# A minibinder at the surface of a PaaI family thioesterase

The target is a PaaI family thioesterase from Pseudomonadota: MSEIPQNWRELIRAGMGKTPFTASLGAEVLTGGDDVARLRLPWSEKLIGDPATGIVHGGVITAMLDHCCGMAVGISLRKPAPYATLDLRIDYMKPAEPRREIFFEARCVKIGHEIAFTRGCAFQTTADDPIALCTGAFMFTGRGSLAALIPADGPV

The starting design is a 64-residue minibinder: MSERNKRALRKLLRFLKENPGARFRDYARFYRDMSEDLRDLLFHLRYFTVEELIKTIESFLREN

Folding the sequences together gives this model.
């Protein structure tokens, strides 16, 4: 019998939607297939990188692709495990149109012993016309590590 | 779910209900008695509010 609930992948989607930086951007986790991570970023003025044009800050696109790819890894594993971004390569195809939401999709394409590999994209209308494409590598950092999860037990 | 995990979850649940202002650093110590799979799952949920975590743990215990 499993040591964790059957819906643990849904819980990971929900938990990753609450990370403070991603949540501060206004990101929303979309429901989707079991092996695809989907995020929606509603437009807001705080995302603007260039006030003269209204163009979204490129770092926002980077952060959202990193998070979406990381979510794809988490929901694709056979069991929960901690991991961290090792590498993220992004090809920016065109600027996002201002005042429009952005969608992100990512999929884990391979899970090795030490590294998981992802593909993802950002788009506004259809994934066939992306504003950015990415590939990612995520390194597993050690399952069940108590030291990584638990602060020191000091009296206070 | 094993009895080890159920016991650890009940202790955590009791603590969270008694301490609605608890932060992850206040309750992560309860993870020591859990299996690796449960520890890793709950770590992914560390940004849940105490209220959300209570509901989630109650659901675990009802289903298992």

The site combines the target's N-terminal residues and the helix carrying W8, L11 and I12 with a loop around P80 and the C-terminal stretch from R143 onward. The binder's third helix lies across it, flanked by its second and fourth. Every structure and binding effect described here is predicted by computation rather than measured. Each candidate derives from, and is compared with, the current lead, initially the starting design.

## The third helix and its neighbours

With D37→W and F48→D, the complex is predicted to be far more loosely bound. In the lead, the binder's D37 forms salt bridges with the target's K79 and R143, while F48 rests against the target's A14, G15 and K18. The candidate cannot be placed reliably. Losing either the charge pairing or the aromatic packing could be responsible, and both changes are discarded.

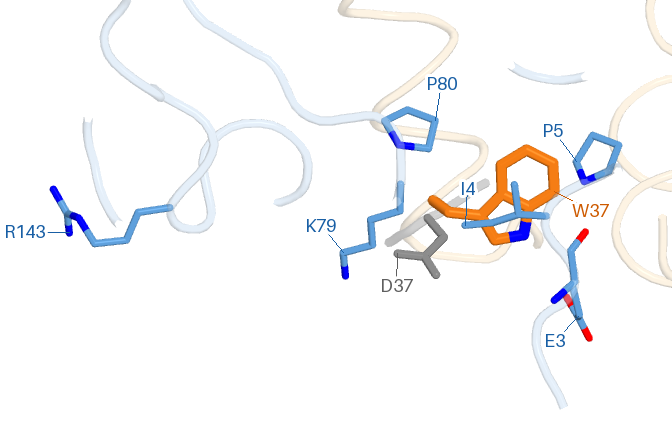
D37→W near the target's K79 and R143, with the old side chain gray, the new one orange and target residues blue. Only one of the repeated predictions is pictured each time, with dashes for its possible hydrogen bonds; a bond that most other predictions lack is treated as absent in the text.

For L41→Y, the prediction is reduced binding. Both side chains sit among the target's I4, P5, W8, L11, I12 and P80, but with tyrosine the binder's N-terminus loses contacts with the target's E3. A bulkier, more polar ring may fit this hydrophobic pocket poorly, so leucine stays.

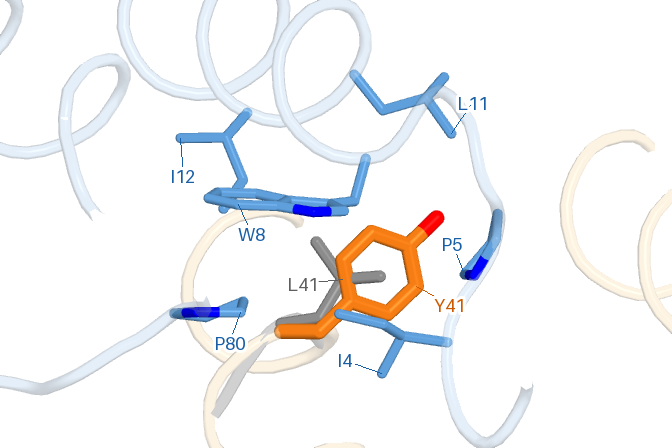
L41→Y among the target's I4, P5, W8, L11, I12 and P80.

Consider R39→V with F60→M, a pair expected to improve binding. Valine trades a hydrogen bond to the backbone of the target's G144 for packing against its R143. In the fourth helix, methionine keeps phenylalanine's contact with the target's P5 but not L11. The binder's R32 also gains hydrogen bonds to the target's D153 and G154 backbone. Neither change can be credited alone, and both enter the lead.

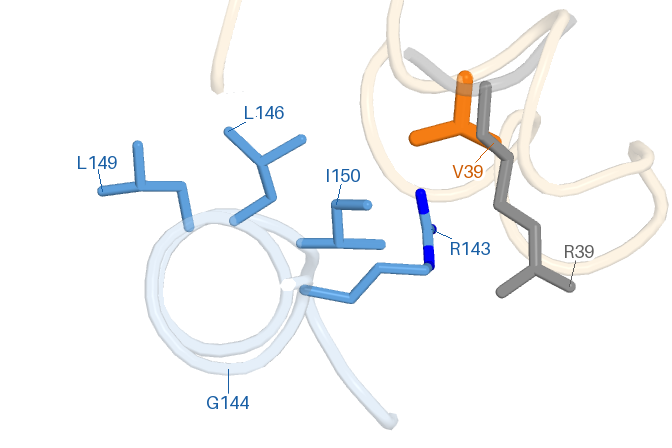
R39→V beside the target's R143 and G144.

With H44→Y, the modelled complex seems more tightly bound. Histidine touches the target's I12 and Y83, whereas tyrosine packs against I12 and M16 and hydrogen-bonds to the backbone of A81. The larger ring plausibly fills this nonpolar patch better. The change is carried forward.

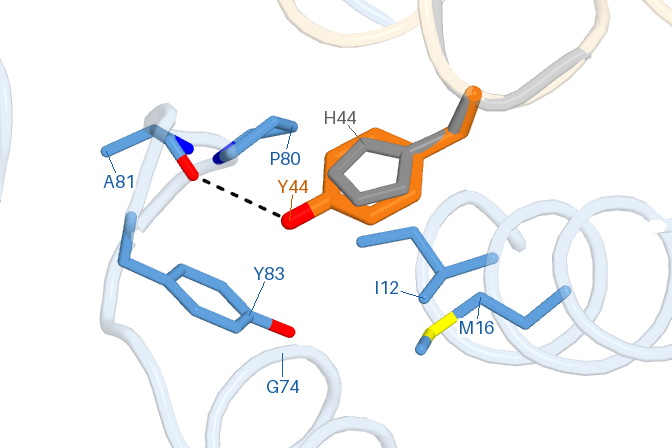
H44→Y near the target's I12, M16, A81 and Y83.

The predicted effect of D40→Y is essentially nil. Aspartate touches the target's P80 and forms a salt bridge with its R143. Tyrosine replaces that bridge with a hydrogen bond to the R143 backbone and added packing on P82 and L146. The gains and loss may cancel, and the lead keeps D40.

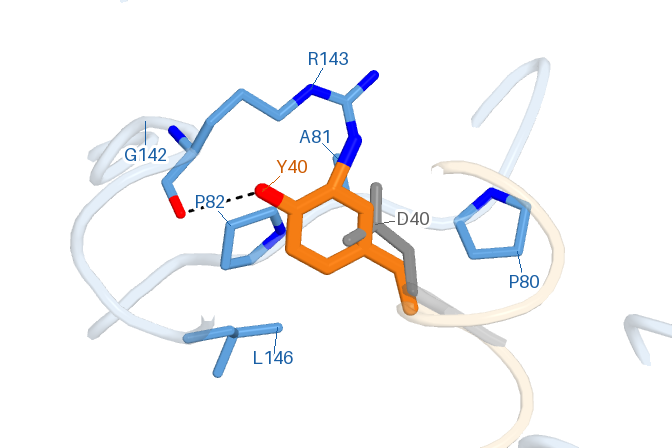
D40→Y near the target's P80, P82, R143 and L146.

## The second helix and the loop after the third

Together, R32→K and F48→W worsen predicted binding sharply. Arginine in the second helix hydrogen-bonds to the target's backbone from A152 to G154; lysine offers only a salt bridge with D153, and the binder's R29 also loses its hold on this tail. In the loop, tryptophan keeps phenylalanine's contacts and adds the target's L11. Either a loosened tail or an oversized ring could explain the result. Neither change is kept.

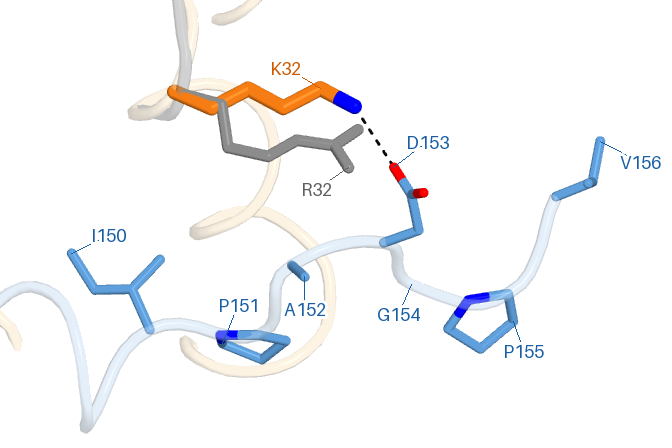
R32→K beside the target's A152, D153 and G154.

With Y47→R, the complex seems more loosely bound in the model. The binder's tyrosine lies over the target's K18, T19 and P20, while arginine misses T19 and brings a positive charge near K18. A flat, neutral ring appears to suit this surface better, and Y47 remains.

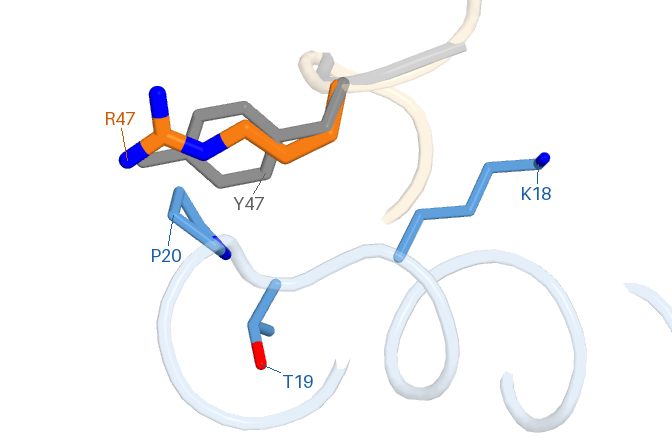
Y47→R against the target's K18, T19 and P20.

## The hydrophobic face of the third helix

For L45→F, the forecast is much weaker binding. Leucine touches the target's L11, and phenylalanine reaches G15 as well. However, the binder's L41 loses the target's P5 and L11, and its Y47 loses K18. The ring probably pushes neighbouring residues out of place, and it is not adopted.

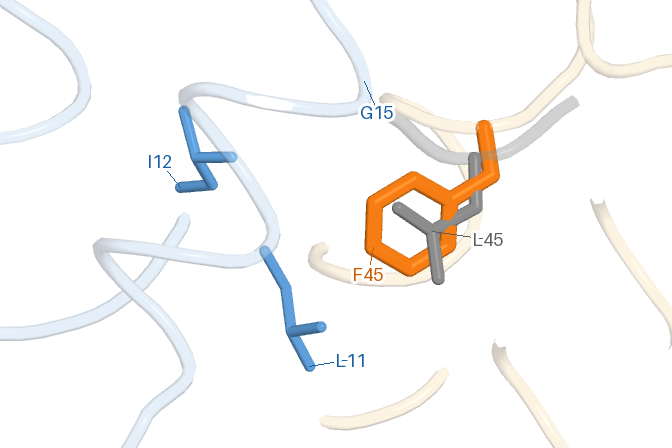
L45→F beside the target's L11, I12 and G15.

Consider Y44→F, which is expected to leave binding about the same. Phenylalanine lacks the hydrogen bond to the target's A81 but keeps I12 and M16 and touches Y83. This suggests that tyrosine's advantage over histidine lies in ring packing more than in the hydroxyl. The lead retains Y44.

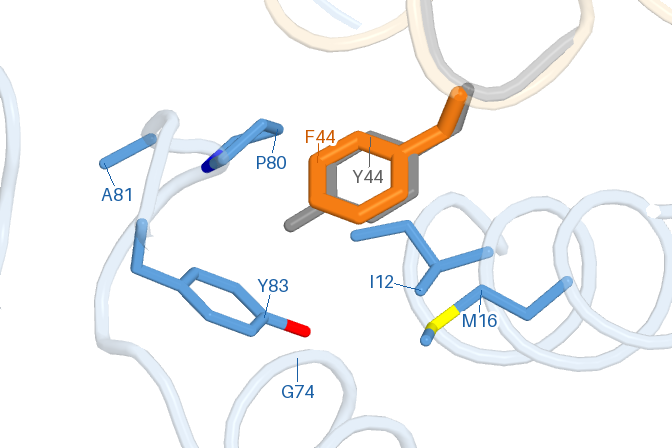
Y44→F near the target's I12, M16, A81 and Y83.

With L41→I, the computed complex is more loosely bound. Isoleucine touches the same pocket residues, the target's I4, P5, W8, L11 and P80, yet the binder's M1 and L38 lose the target's I4 and its Y44 loses the bond to A81. Since tyrosine also fares worse, the pocket seems sensitive to shape as well as hydrophobicity. Leucine stays.

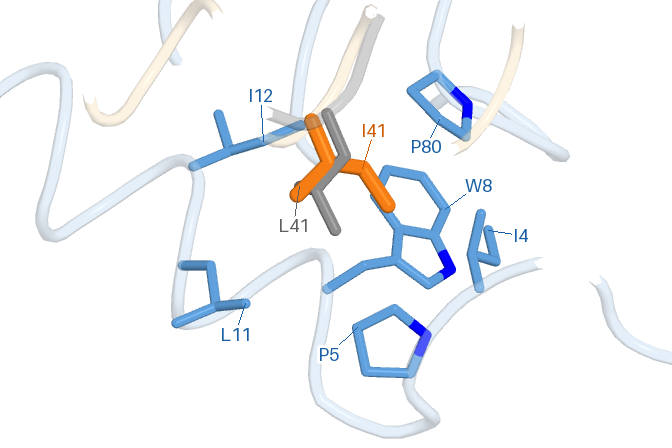
L41→I among the target's I4, P5, W8, L11 and P80.

## Positions along the second and third helices

The prediction for R25→Q is no appreciable effect. This second-helix arginine only grazes the target's P151, and glutamine makes no lasting contact, so there is probably little to lose. The lead is unchanged.

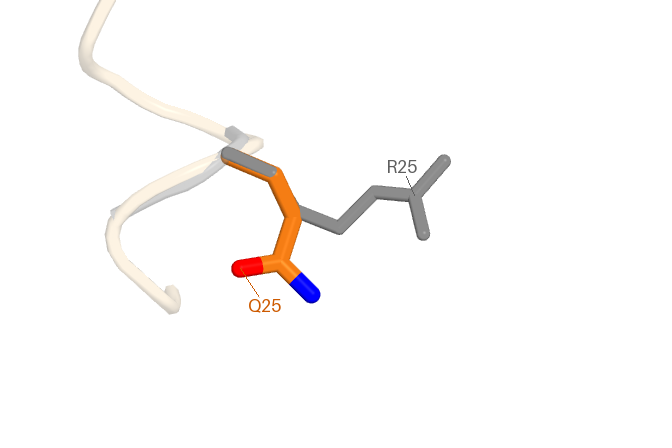
R25→Q, with no target residue near enough to draw.

Shortening a third-helix side chain by E36→D likewise leaves expected binding much as it is. Both acids pack against the target's R143 and form a salt bridge with it, so either length appears adequate. The lead keeps E36.

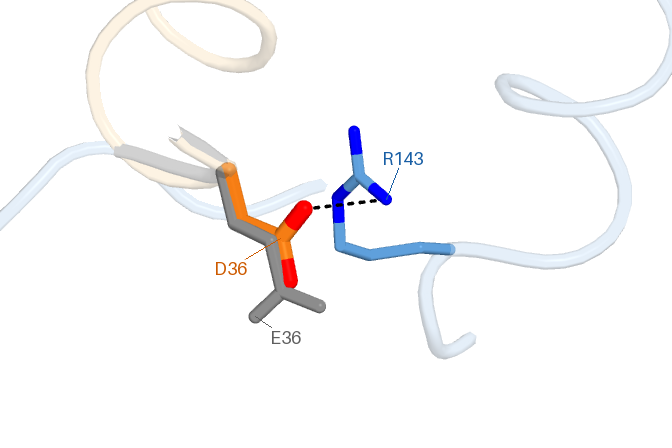
E36→D beside the target's R143.

With E36→D and L45→Y, the modelled complex is far more loosely bound. Aspartate again pairs with the target's R143. Tyrosine adds a hydrogen bond to the target's L11 backbone and packing on G15, but the binder's L41, Y47 and F48 lose the target's P5, K18 and A14, respectively. Because E36→D is neutral alone, the likely cause is crowding by a ring at 45, as with phenylalanine. Both changes are dropped.

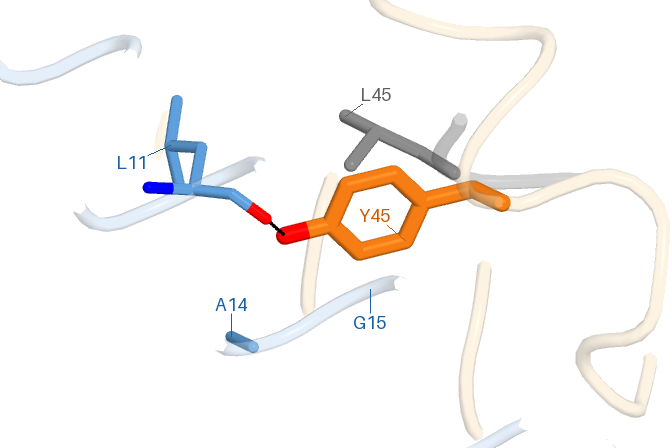
L45→Y beside the target's L11, A14 and G15.

For Y31→E, the calculation points to reduced binding. This second-helix tyrosine packs against the target's I150. Glutamate instead hydrogen-bonds to S145 and the L146 backbone, while the binder's R29 loses the target's P151, P155 and V156. The new polar contacts apparently do not repay the lost packing and rearranged tail, so Y31 stays.

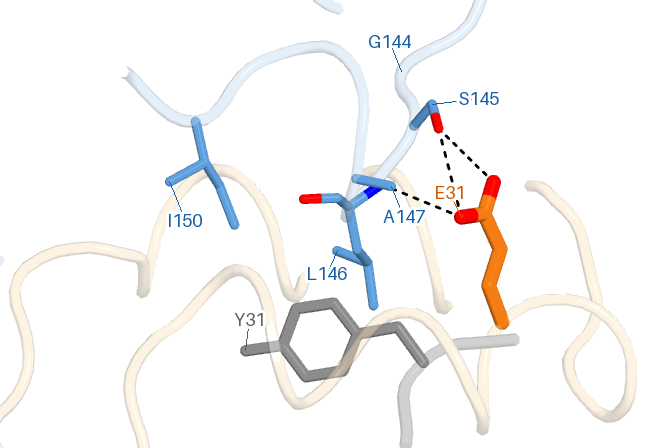
Y31→E near the target's S145, L146 and I150.

Removing hydroxyls through Y44→F and Y47→F is expected to leave binding roughly unchanged. F44 again gives up the hydrogen bond to the target's A81 while keeping I12 and M16, and F47 covers the target's K18, T19 and P20 just as tyrosine does. The rings seem sufficient, though the lead keeps both tyrosines.

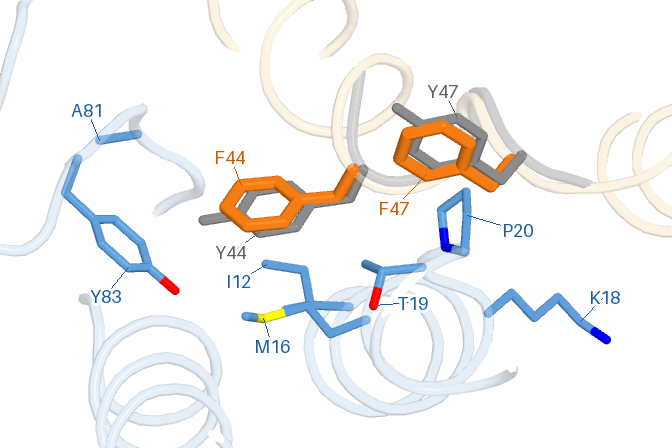
Y44→F and Y47→F near the target's I12, M16, K18, T19, P20 and Y83.

## Facing the target's C-terminal tail

With A28→V, the complex is predicted to be more tightly bound. Alanine in the second helix only brushes the target's L149, I150 and P151, whereas valine packs against L149, as the binder's F24 now does too. Some nearby contacts are lost, but a modestly larger nonpolar group plausibly fills a gap. The change joins the lead.

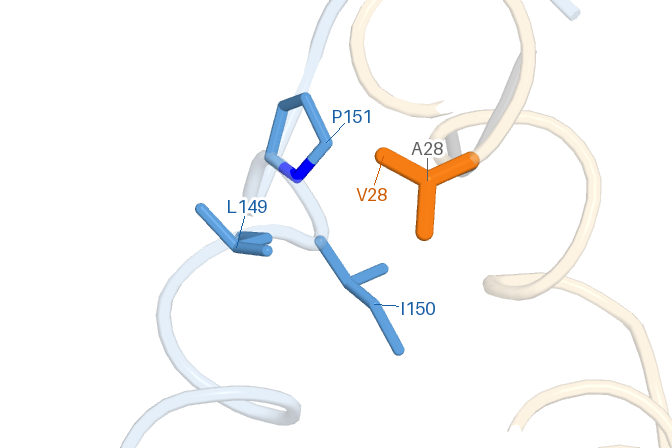
A28→V near the target's L149, I150 and P151.

For K11→W in the first helix, the predicted difference is negligible. Lysine touches the target's terminal V156, while tryptophan finds no stable partner, and the binder's R29 loses its hydrogen bond to the target's P155. The very tip of the tail may contribute little. K11 is retained.

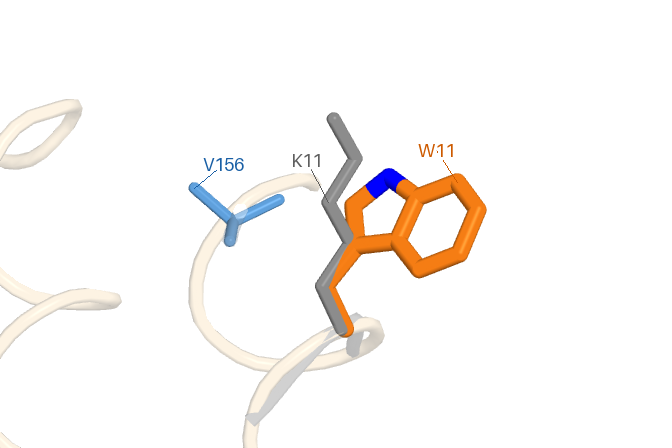
K11→W near the target's V156.

## What the target asks of a binder

The best design carries A28→V, R39→V, H44→Y and F60→M, and is predicted to bind far better than the start, with a confidently modelled interface.

Its sequence is: MSERNKRALRKLLRFLKENPGARFRDYVRFYRDMSEDLVDLLFYLRYFTVEELIKTIESMLREN

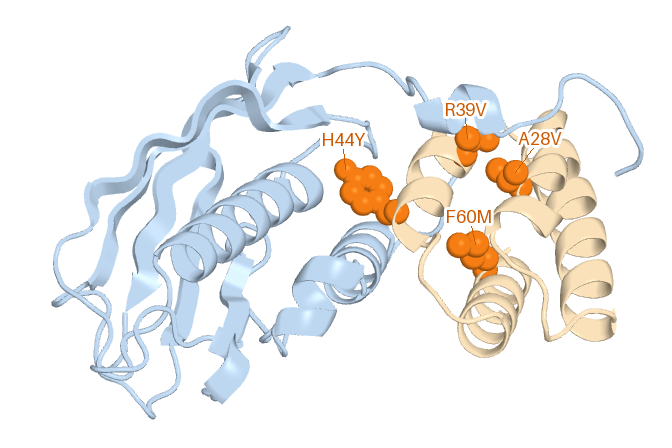
The final complex, with the target pale blue, the binder pale orange and the changed side chains as orange spheres.

The predictions favor closely fitted nonpolar packing: leucine at binder position 41, in the pocket around the target's W8, and leucine at 45, against the target's L11. They favor tyrosine or phenylalanine at 44, against the target's I12 and M16, and at 47, over its K18 to P20. Along the target's tail, they favor valine at 28 against L149 and tyrosine at 31 against I150.

The binder's V39 and M60 are supported only as a pair. Its R32, D37 and F48 are prudent to keep, although each is altered only alongside another change. Position 36 accepts either acid opposite the target's R143, and positions 11, 25 and 40 tolerate the substitutions tried.

The predictions disfavor rings at 45, tyrosine or isoleucine at 41, and the charged replacements tried at 31 and 47. An added contact or hydrogen bond is no assurance of better predicted binding, particularly when neighbouring residues lose theirs.